Scientist: The target is a DUF3168 domain-containing protein from Oceanospirillaceae, possibly just one domain of it.

Its sequence: MIGMSEQDLYLRLSTAPAITALVGDRVDNGDLPEGKELPAVTFMYVSDRPLNTLLGYTGHSHNRYSISVWANSYRQAKELQAAVIGVMSDQILLGQLPLHERDKKLFRFAIDFSIYE

The starting antibody Fv: VH: DVQLQESGPSLVKPSQTLSLTCSVTGDSKSIPLLSWIRKFPGNRLEYMGYVEYDGDTFYNPSLKSRISITRDTSKNQYYLDLNSVTTEDTATYYCANLQLAYWGQGTLVTVSA VL: DIVLTQSPATLSVTPGNSVSLSCRASQSVVQFLHWYQQKSHESPRLLIKAASTRMSGIPSRFSGSGSGTDFTLSINSVETEDFGMYFCQQDFTEPLTFGGGTKLEIK

The two are predicted to dock like this:
């Protein structure tokens, strides 16, 4: 089975008006480097990772991506979350996990999807 | 399948600390985030706070410094402490996951002299 | 804090009829408005997530609509098992808040 490439996902996230209105061009593959300007979106390919198991996923998808939204406030992170879910509405939402670092004013939601090809 | 069950005293005297335990059981991969919610007489619900899997917490400002939510990952147990209670803290206390989709049965705590 | 105002406070209905319950937010919560049912002696049960997404196992007679500040829970052809309390809840802005509830009772 040939799935959506990381390039295809990057183009979708980085050109969607609902997302670019919030983060501009701050869409990256991989982890968010420390000191990165916020708000931002990152994404990475995920397979049988323990974090996915901790979120209660069924584990039946082979093309999993984790899309993280990062912001300096809870509300901004929620706005980004809504935008990503909307842009990814044709894919299967597997779950989401808040990963905030409140003492650093860093708010993160990691949102996992199963991607159709 | 995840089950949440609250336990603790049903009667607490004013000025004491209300202490409750939420036990997580079942064939879950875990509840990574656990919330406490209470329902007052008259059906008003109040979100009290949560603890994240990293141990970080959020507390409703309405509870100020009276609230503490902690966990023991080795026992799959989560704890609520509410200090300096008054009769206004009489409520049914629930634990639930962060998305509020799985709730315990609730435990009524009465604060009375 | 975002205040959620539910109306009416009590709604009396004959089984078989349809009803709509209102939740108005004091400021926009976008789509982050959720609906719960709580029957006597039971824990709250999540019915609708994010304004309109019905949870698994919830009968199709329940539906949600709205965005921003005005939200509606609709129950088509109310059944006797539907009587109880209904709450809306937002998680767009911390602290998370609930509405005051609507009691659905038999007419």

Where is the site?

Colleague: It spans a helical face, from target Tyr74 to Ile85, and a strand and loop leading from Gln96 to Arg102. Numbering is sequential along each chain, with HC and LC marking the antibody's heavy and light chains. The structures and binding outcomes are all predictions, with no measured affinities behind them.

Scientist: Each mutant is compared with the incumbent, the best design so far. What does LC Phe92→Pro do?

Colleague: This CDR-L3 phenylalanine rests against target Arg75, Lys78 and Glu79. The swap is predicted to weaken binding greatly, and no reliable pose emerges. Proline probably cannot cover those long side chains as a broad ring does, and may distort the loop.

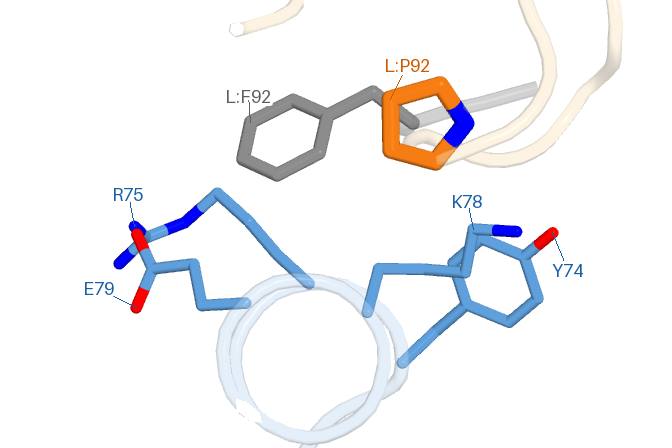
LC Phe92→Pro overlaid on the earlier pose by target Tyr74, Arg75, Lys78 and Glu79, with the old side chain gray, the new orange and the target blue. Dashes in these pictures mark polar contacts in a single prediction; the description keeps to bonds found in a majority of the models.

Scientist: And HC Lys29→His, in CDR-H1?

Colleague: The lysine has no consistent contact with the target. Predicted binding is essentially unchanged, so the incumbent stays. Histidine makes no lasting contact either, which probably explains the indifference.

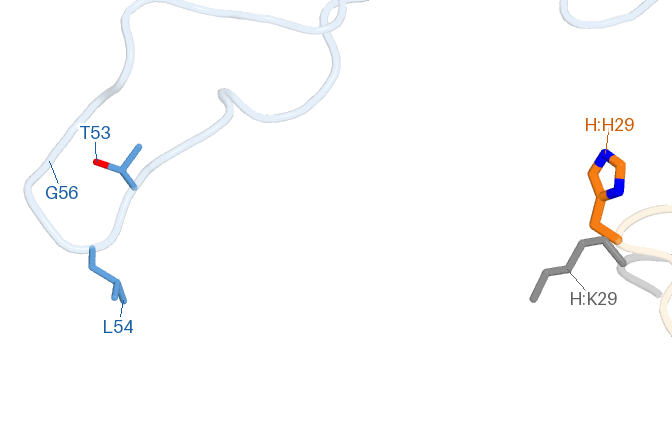
HC Lys29→His with target Thr53, Leu54 and Gly56.

Scientist: What about HC Tyr50→Asp?

Colleague: This CDR-H2 tyrosine hydrogen-bonds to target Arg102. The mutant is expected to be a much weaker binder, with no dependable placement. A negative charge might seem to suit arginine, but aspartate is likely too short to reach from here, and it gives up the ring.

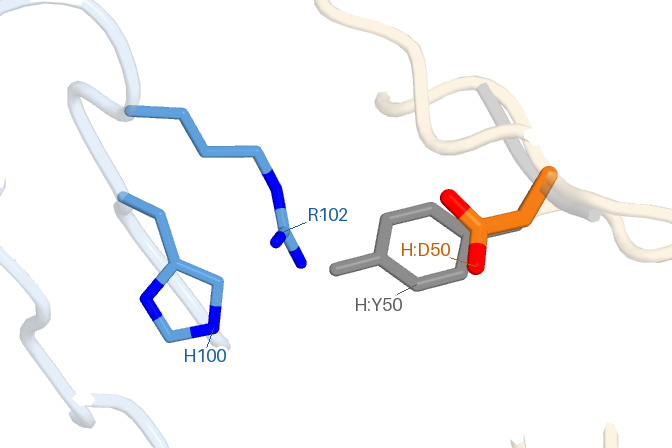
HC Tyr50→Asp overlaid on the earlier pose by target His100 and Arg102.

Scientist: How does LC Phe32→Ile fare?

Colleague: From CDR-L1, the phenylalanine lies on target Lys78, Gln81 and Ala82. The swap brings a large predicted loss and leaves the pose uncertain. Isoleucine is also hydrophobic, so the helix seems to need the reach and flat face of the ring.

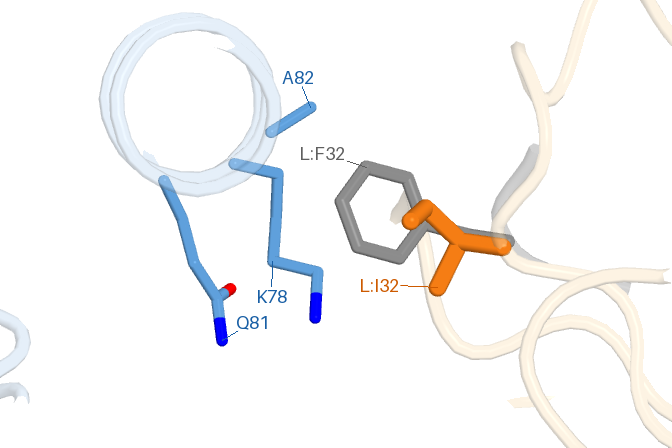
LC Phe32→Ile overlaid on the earlier pose by target Lys78, Gln81 and Ala82.

Scientist: What happens with HC Tyr50→Trp?

Colleague: This again replaces the hydrogen-bond partner of target Arg102. The modelled interaction gets far weaker, and no convincing arrangement is found. Tryptophan is aromatic, but it may be too bulky, and its ring NH cannot accept a hydrogen bond from arginine as a hydroxyl can.

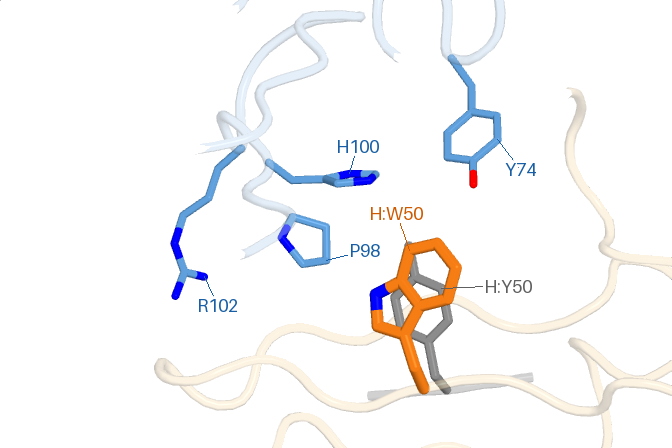
HC Tyr50→Trp with target Tyr74, Pro98, His100 and Arg102.

Scientist: And LC Leu96→Phe?

Colleague: This CDR-L3 leucine only grazes target Tyr74. Phenylalanine is predicted to weaken binding sharply, with no trustworthy pose. So light a contact hardly explains that. Perhaps the larger ring crowds the place where the antibody's chains meet.

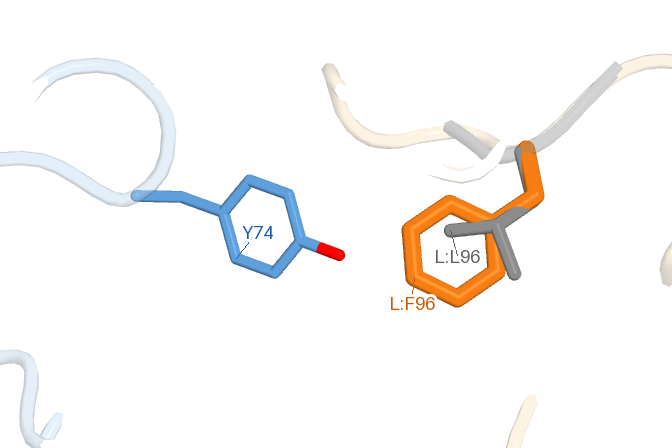
LC Leu96→Phe overlaid on the earlier pose by target Tyr74.

Scientist: What comes of LC Asp91→Asn?

Colleague: The aspartate, in CDR-L3, forms a salt bridge with target Lys78 and a hydrogen bond involving backbone with Tyr74. The predicted loss is large, and the complex has no well-defined pose. Asparagine has nearly the same shape but is neutral, which points to the charge as the important feature.

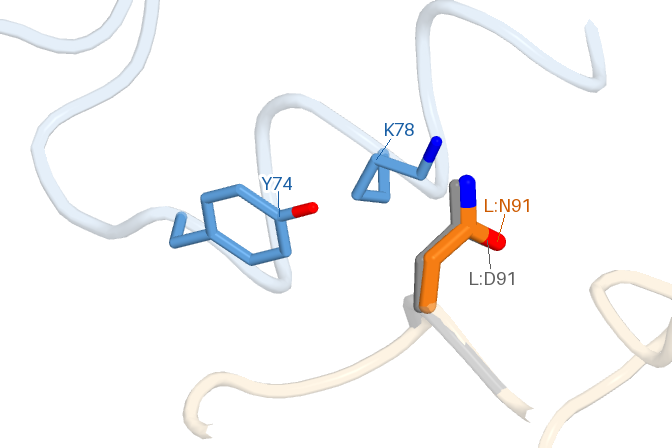
LC Asp91→Asn overlaid on the earlier pose by target Tyr74 and Lys78.

Scientist: How about HC Tyr53→Met, in CDR-H2?

Colleague: This tyrosine holds no regular contact with the target. The mutant is expected to bind far more weakly and cannot be placed with confidence. The contacts offer no explanation, though the ring might help shape its loop.

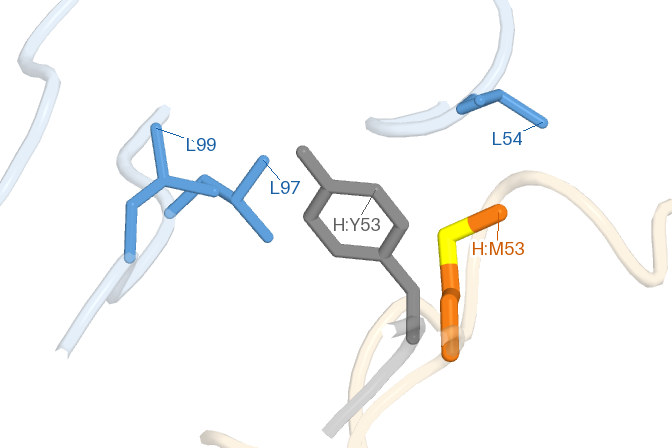
HC Tyr53→Met overlaid on the earlier pose by target Leu54, Leu97 and Leu99.

Scientist: What does LC Thr93→Ile do?

Colleague: The threonine, in CDR-L3, brushes target Tyr74 and Arg75. The modelled interaction is about as strong as before, and the incumbent stands. Isoleucine keeps no steady contact, but the antibody also sits differently, so the tie does not show that the original arrangement tolerates it.

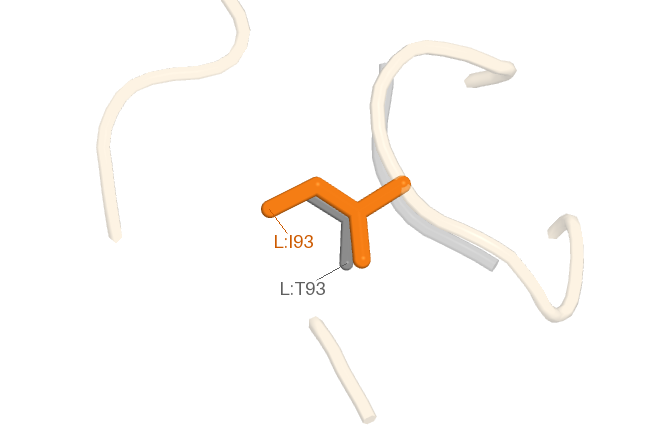
LC Thr93→Ile with the old binder laid onto the new pose and no target residue near enough to draw.

Scientist: And LC Val30→Ile?

Colleague: This CDR-L1 valine makes no sustained contact with the target. The swap is predicted to strengthen binding, and the mutant becomes the incumbent. Isoleucine packs against target Ala82. Its extra carbon probably closes a gap over that small, nonpolar side chain while preserving valine's branched shape.

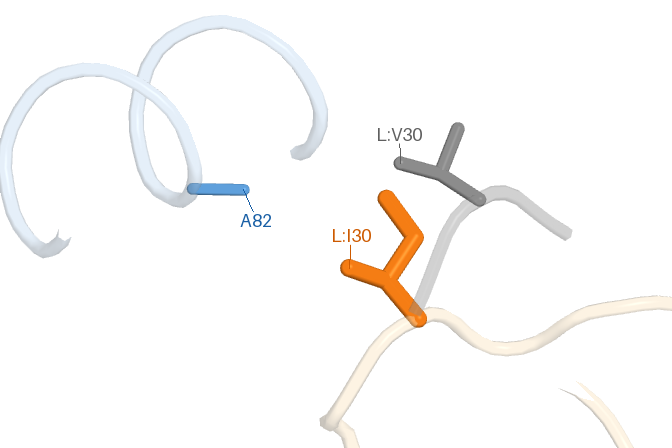
LC Val30→Ile with target Ala82.

Scientist: On that background, what about HC Leu98→Glu?

Colleague: The leucine sits in CDR-H3 without steadily touching the target. The modelled interaction gets much weaker, and no credible pose remains. No lost contact accounts for it, but a charge may be costly in a position that suits a hydrophobic side chain.

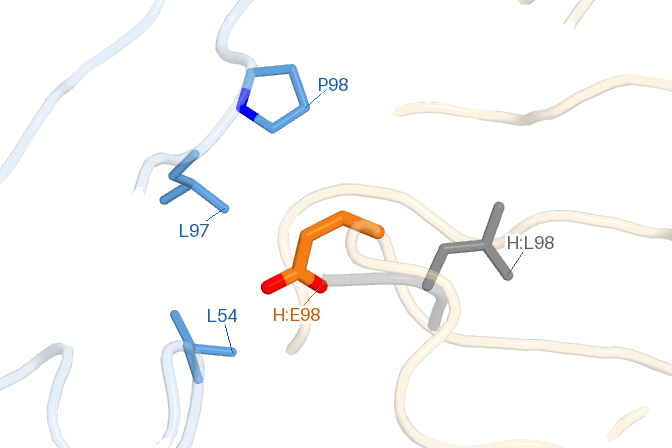
HC Leu98→Glu overlaid on the earlier pose by target Leu54, Leu97 and Pro98.

Scientist: How does LC Glu94→Phe fare?

Colleague: This CDR-L3 glutamate leans on target Tyr74 and forms a salt bridge with Arg102. The result is a large predicted loss, with the binding mode unresolved. Phenylalanine could in principle pack on tyrosine, but it cannot balance the arginine's charge, and its bulk may not fit.

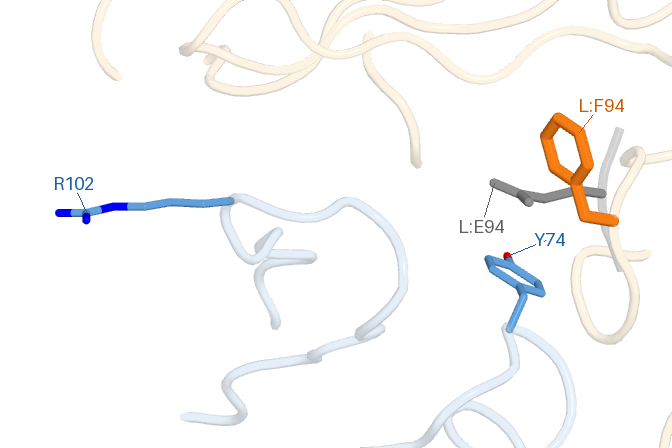
LC Glu94→Phe with target Tyr74 and Arg102.

Scientist: And HC Asp54→His?

Colleague: The aspartate, in CDR-H2, has only a glancing contact with target His100. Predicted binding stays about level, so the swap is not kept. The new histidine finds no stable partner, suggesting that the original contact contributes little.

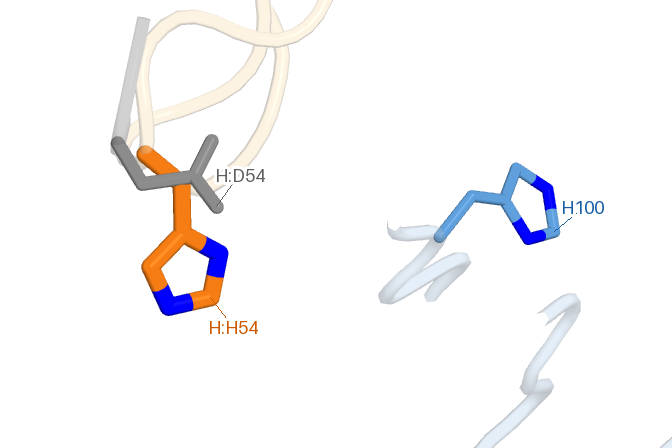
HC Asp54→His with target His100.

Scientist: What does LC Asp91→Asn do now that LC Ile30 is present?

Colleague: The aspartate still pairs with target Lys78 and hydrogen-bonds with Tyr74. Here too the mutant is expected to be a far weaker binder, lacking a reliable pose. The added packing on the helix apparently cannot make up for the missing charge.

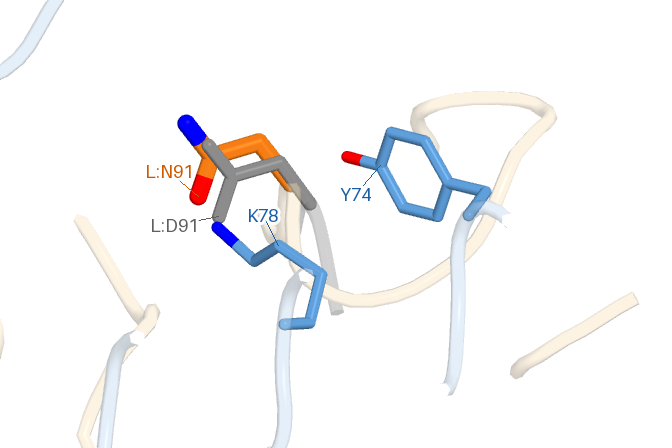
LC Asp91→Asn overlaid on the earlier pose by target Tyr74 and Lys78.

Scientist: What about HC Tyr50→Val?

Colleague: The incumbent's tyrosine retains its hydrogen bond to target Arg102. Valine is predicted to weaken binding severely, and the placement becomes uncertain. Short and nonpolar, it probably supplies neither a bonding partner nor enough surface for the arginine.

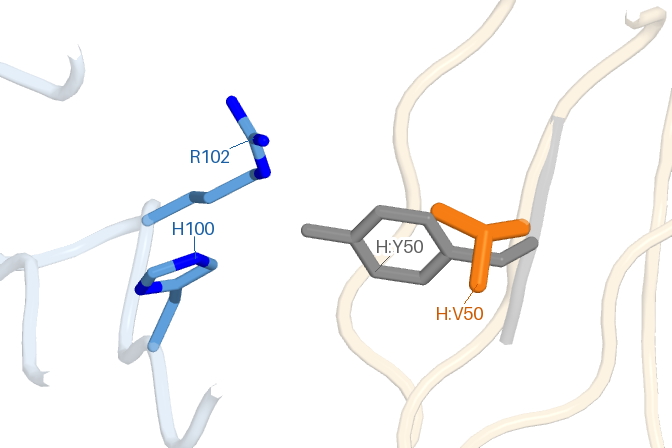
HC Tyr50→Val overlaid on the earlier pose by target His100 and Arg102.

Scientist: And HC Leu100→Phe, in CDR-H3?

Colleague: This leucine has no persistent contact with the target. The swap gives a predicted gain and joins LC Ile30 in the new incumbent. Phenylalanine has no persistent contact either, so direct packing does not explain the result. It may steady the loop or the pairing of the chains.

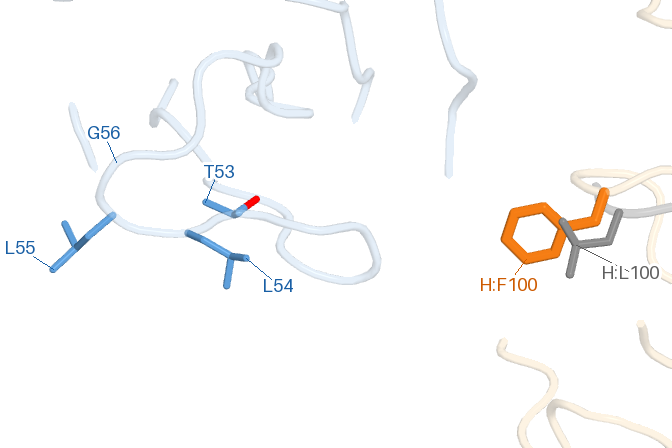
HC Leu100→Phe with target Thr53, Leu54, Leu55 and Gly56.

Scientist: What happens with LC Asp91→Tyr?

Colleague: This replaces the residue that bridges to target Lys78 and hydrogen-bonds with Tyr74. The modelled interaction gets far weaker, with no dependable pose. Tyrosine adds bulk, but like asparagine it is uncharged, so the lost salt bridge is the likeliest shared cause.

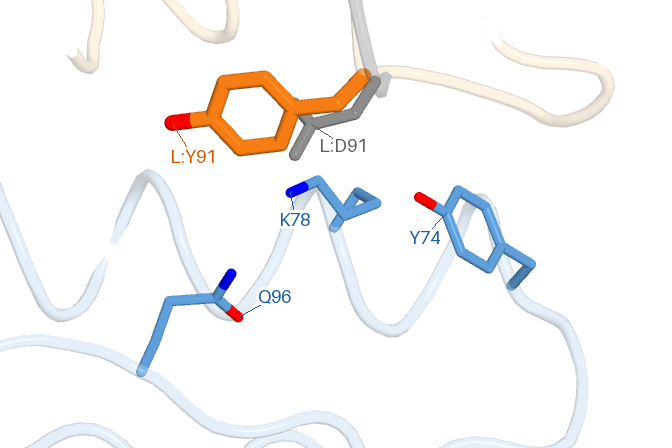
LC Asp91→Tyr overlaid on the earlier pose by target Tyr74, Lys78 and Gln96.

Scientist: And HC Tyr50→Phe?

Colleague: That removes just the hydroxyl from the residue hydrogen-bonded to target Arg102. It is a plain predicted loss, and the incumbent holds. The ring packs on Arg102 without the bond. Elsewhere, HC Phe100 gains contact with target Leu54, while HC Glu52 loses its hydrogen bond to the backbone of target His100. Since aspartate, valine and tryptophan each cost more, albeit on earlier incumbents, a ring of this size seems to provide the fit, with the hydroxyl adding a polar anchor.

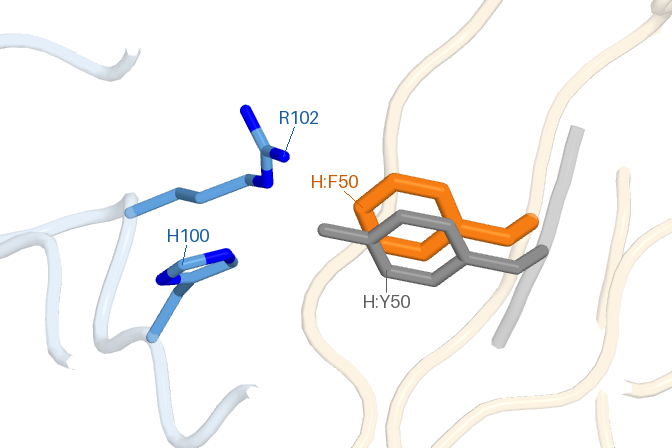
HC Tyr50→Phe with target His100 and Arg102.

Scientist: Which design is best overall?

Colleague: The one carrying LC Val30→Ile and HC Leu100→Phe. It is expected to be a much stronger binder than the start, though confidence in its modelled interface is only moderate.

Its sequences: VH: DVQLQESGPSLVKPSQTLSLTCSVTGDSKSIPLLSWIRKFPGNRLEYMGYVEYDGDTFYNPSLKSRISITRDTSKNQYYLDLNSVTTEDTATYYCANLQFAYWGQGTLVTVSA VL: DIVLTQSPATLSVTPGNSVSLSCRASQSVIQFLHWYQQKSHESPRLLIKAASTRMSGIPSRFSGSGSGTDFTLSINSVETEDFGMYFCQQDFTEPLTFGGGTKLEIK

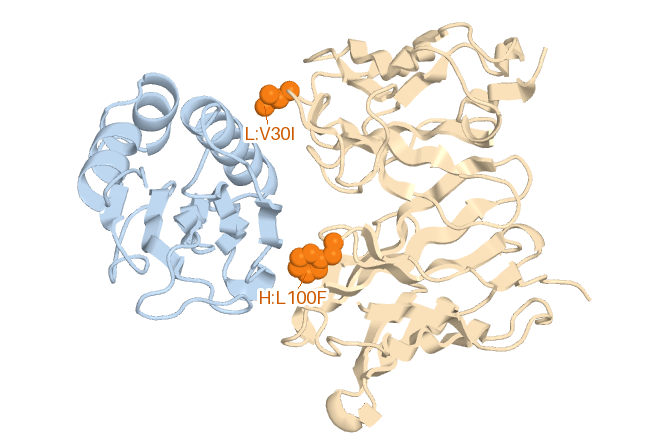
The whole final complex, with the target pale blue, the binder pale orange and the side chains that differ from the start as orange spheres.

Scientist: So what does this target want from a binder?

Colleague: The predictions favor acidic partners for two of its basic residues: LC Asp91 for target Lys78, and LC Glu94 for target Arg102. That arginine is also held by HC Phe58 and by HC Tyr50, where both ring and hydroxyl appear to matter. On the helix, they favor broad aromatic side chains at LC Phe32 and LC Phe92, with LC Ile30 adding hydrophobic packing against target Ala82 and Glu79.

Along the strand and loop, HC Pro32 rests on target Leu97, HC Leu33 and HC Gln99 meet target Pro98, and HC Glu52 bonds to the backbone of target His100, although no swap tests these positions. Phenylalanine is preferred to leucine at HC position 100, for reasons that remain unclear.

The predictions argue against neutralizing either salt bridge, replacing the rings on the helix with smaller side chains, or changing HC Tyr50. They also warn against assuming that a residue with little target contact is free to change: enlarging LC Leu96, putting a charge at HC Leu98 and removing the ring of HC Tyr53 each bring a large predicted loss.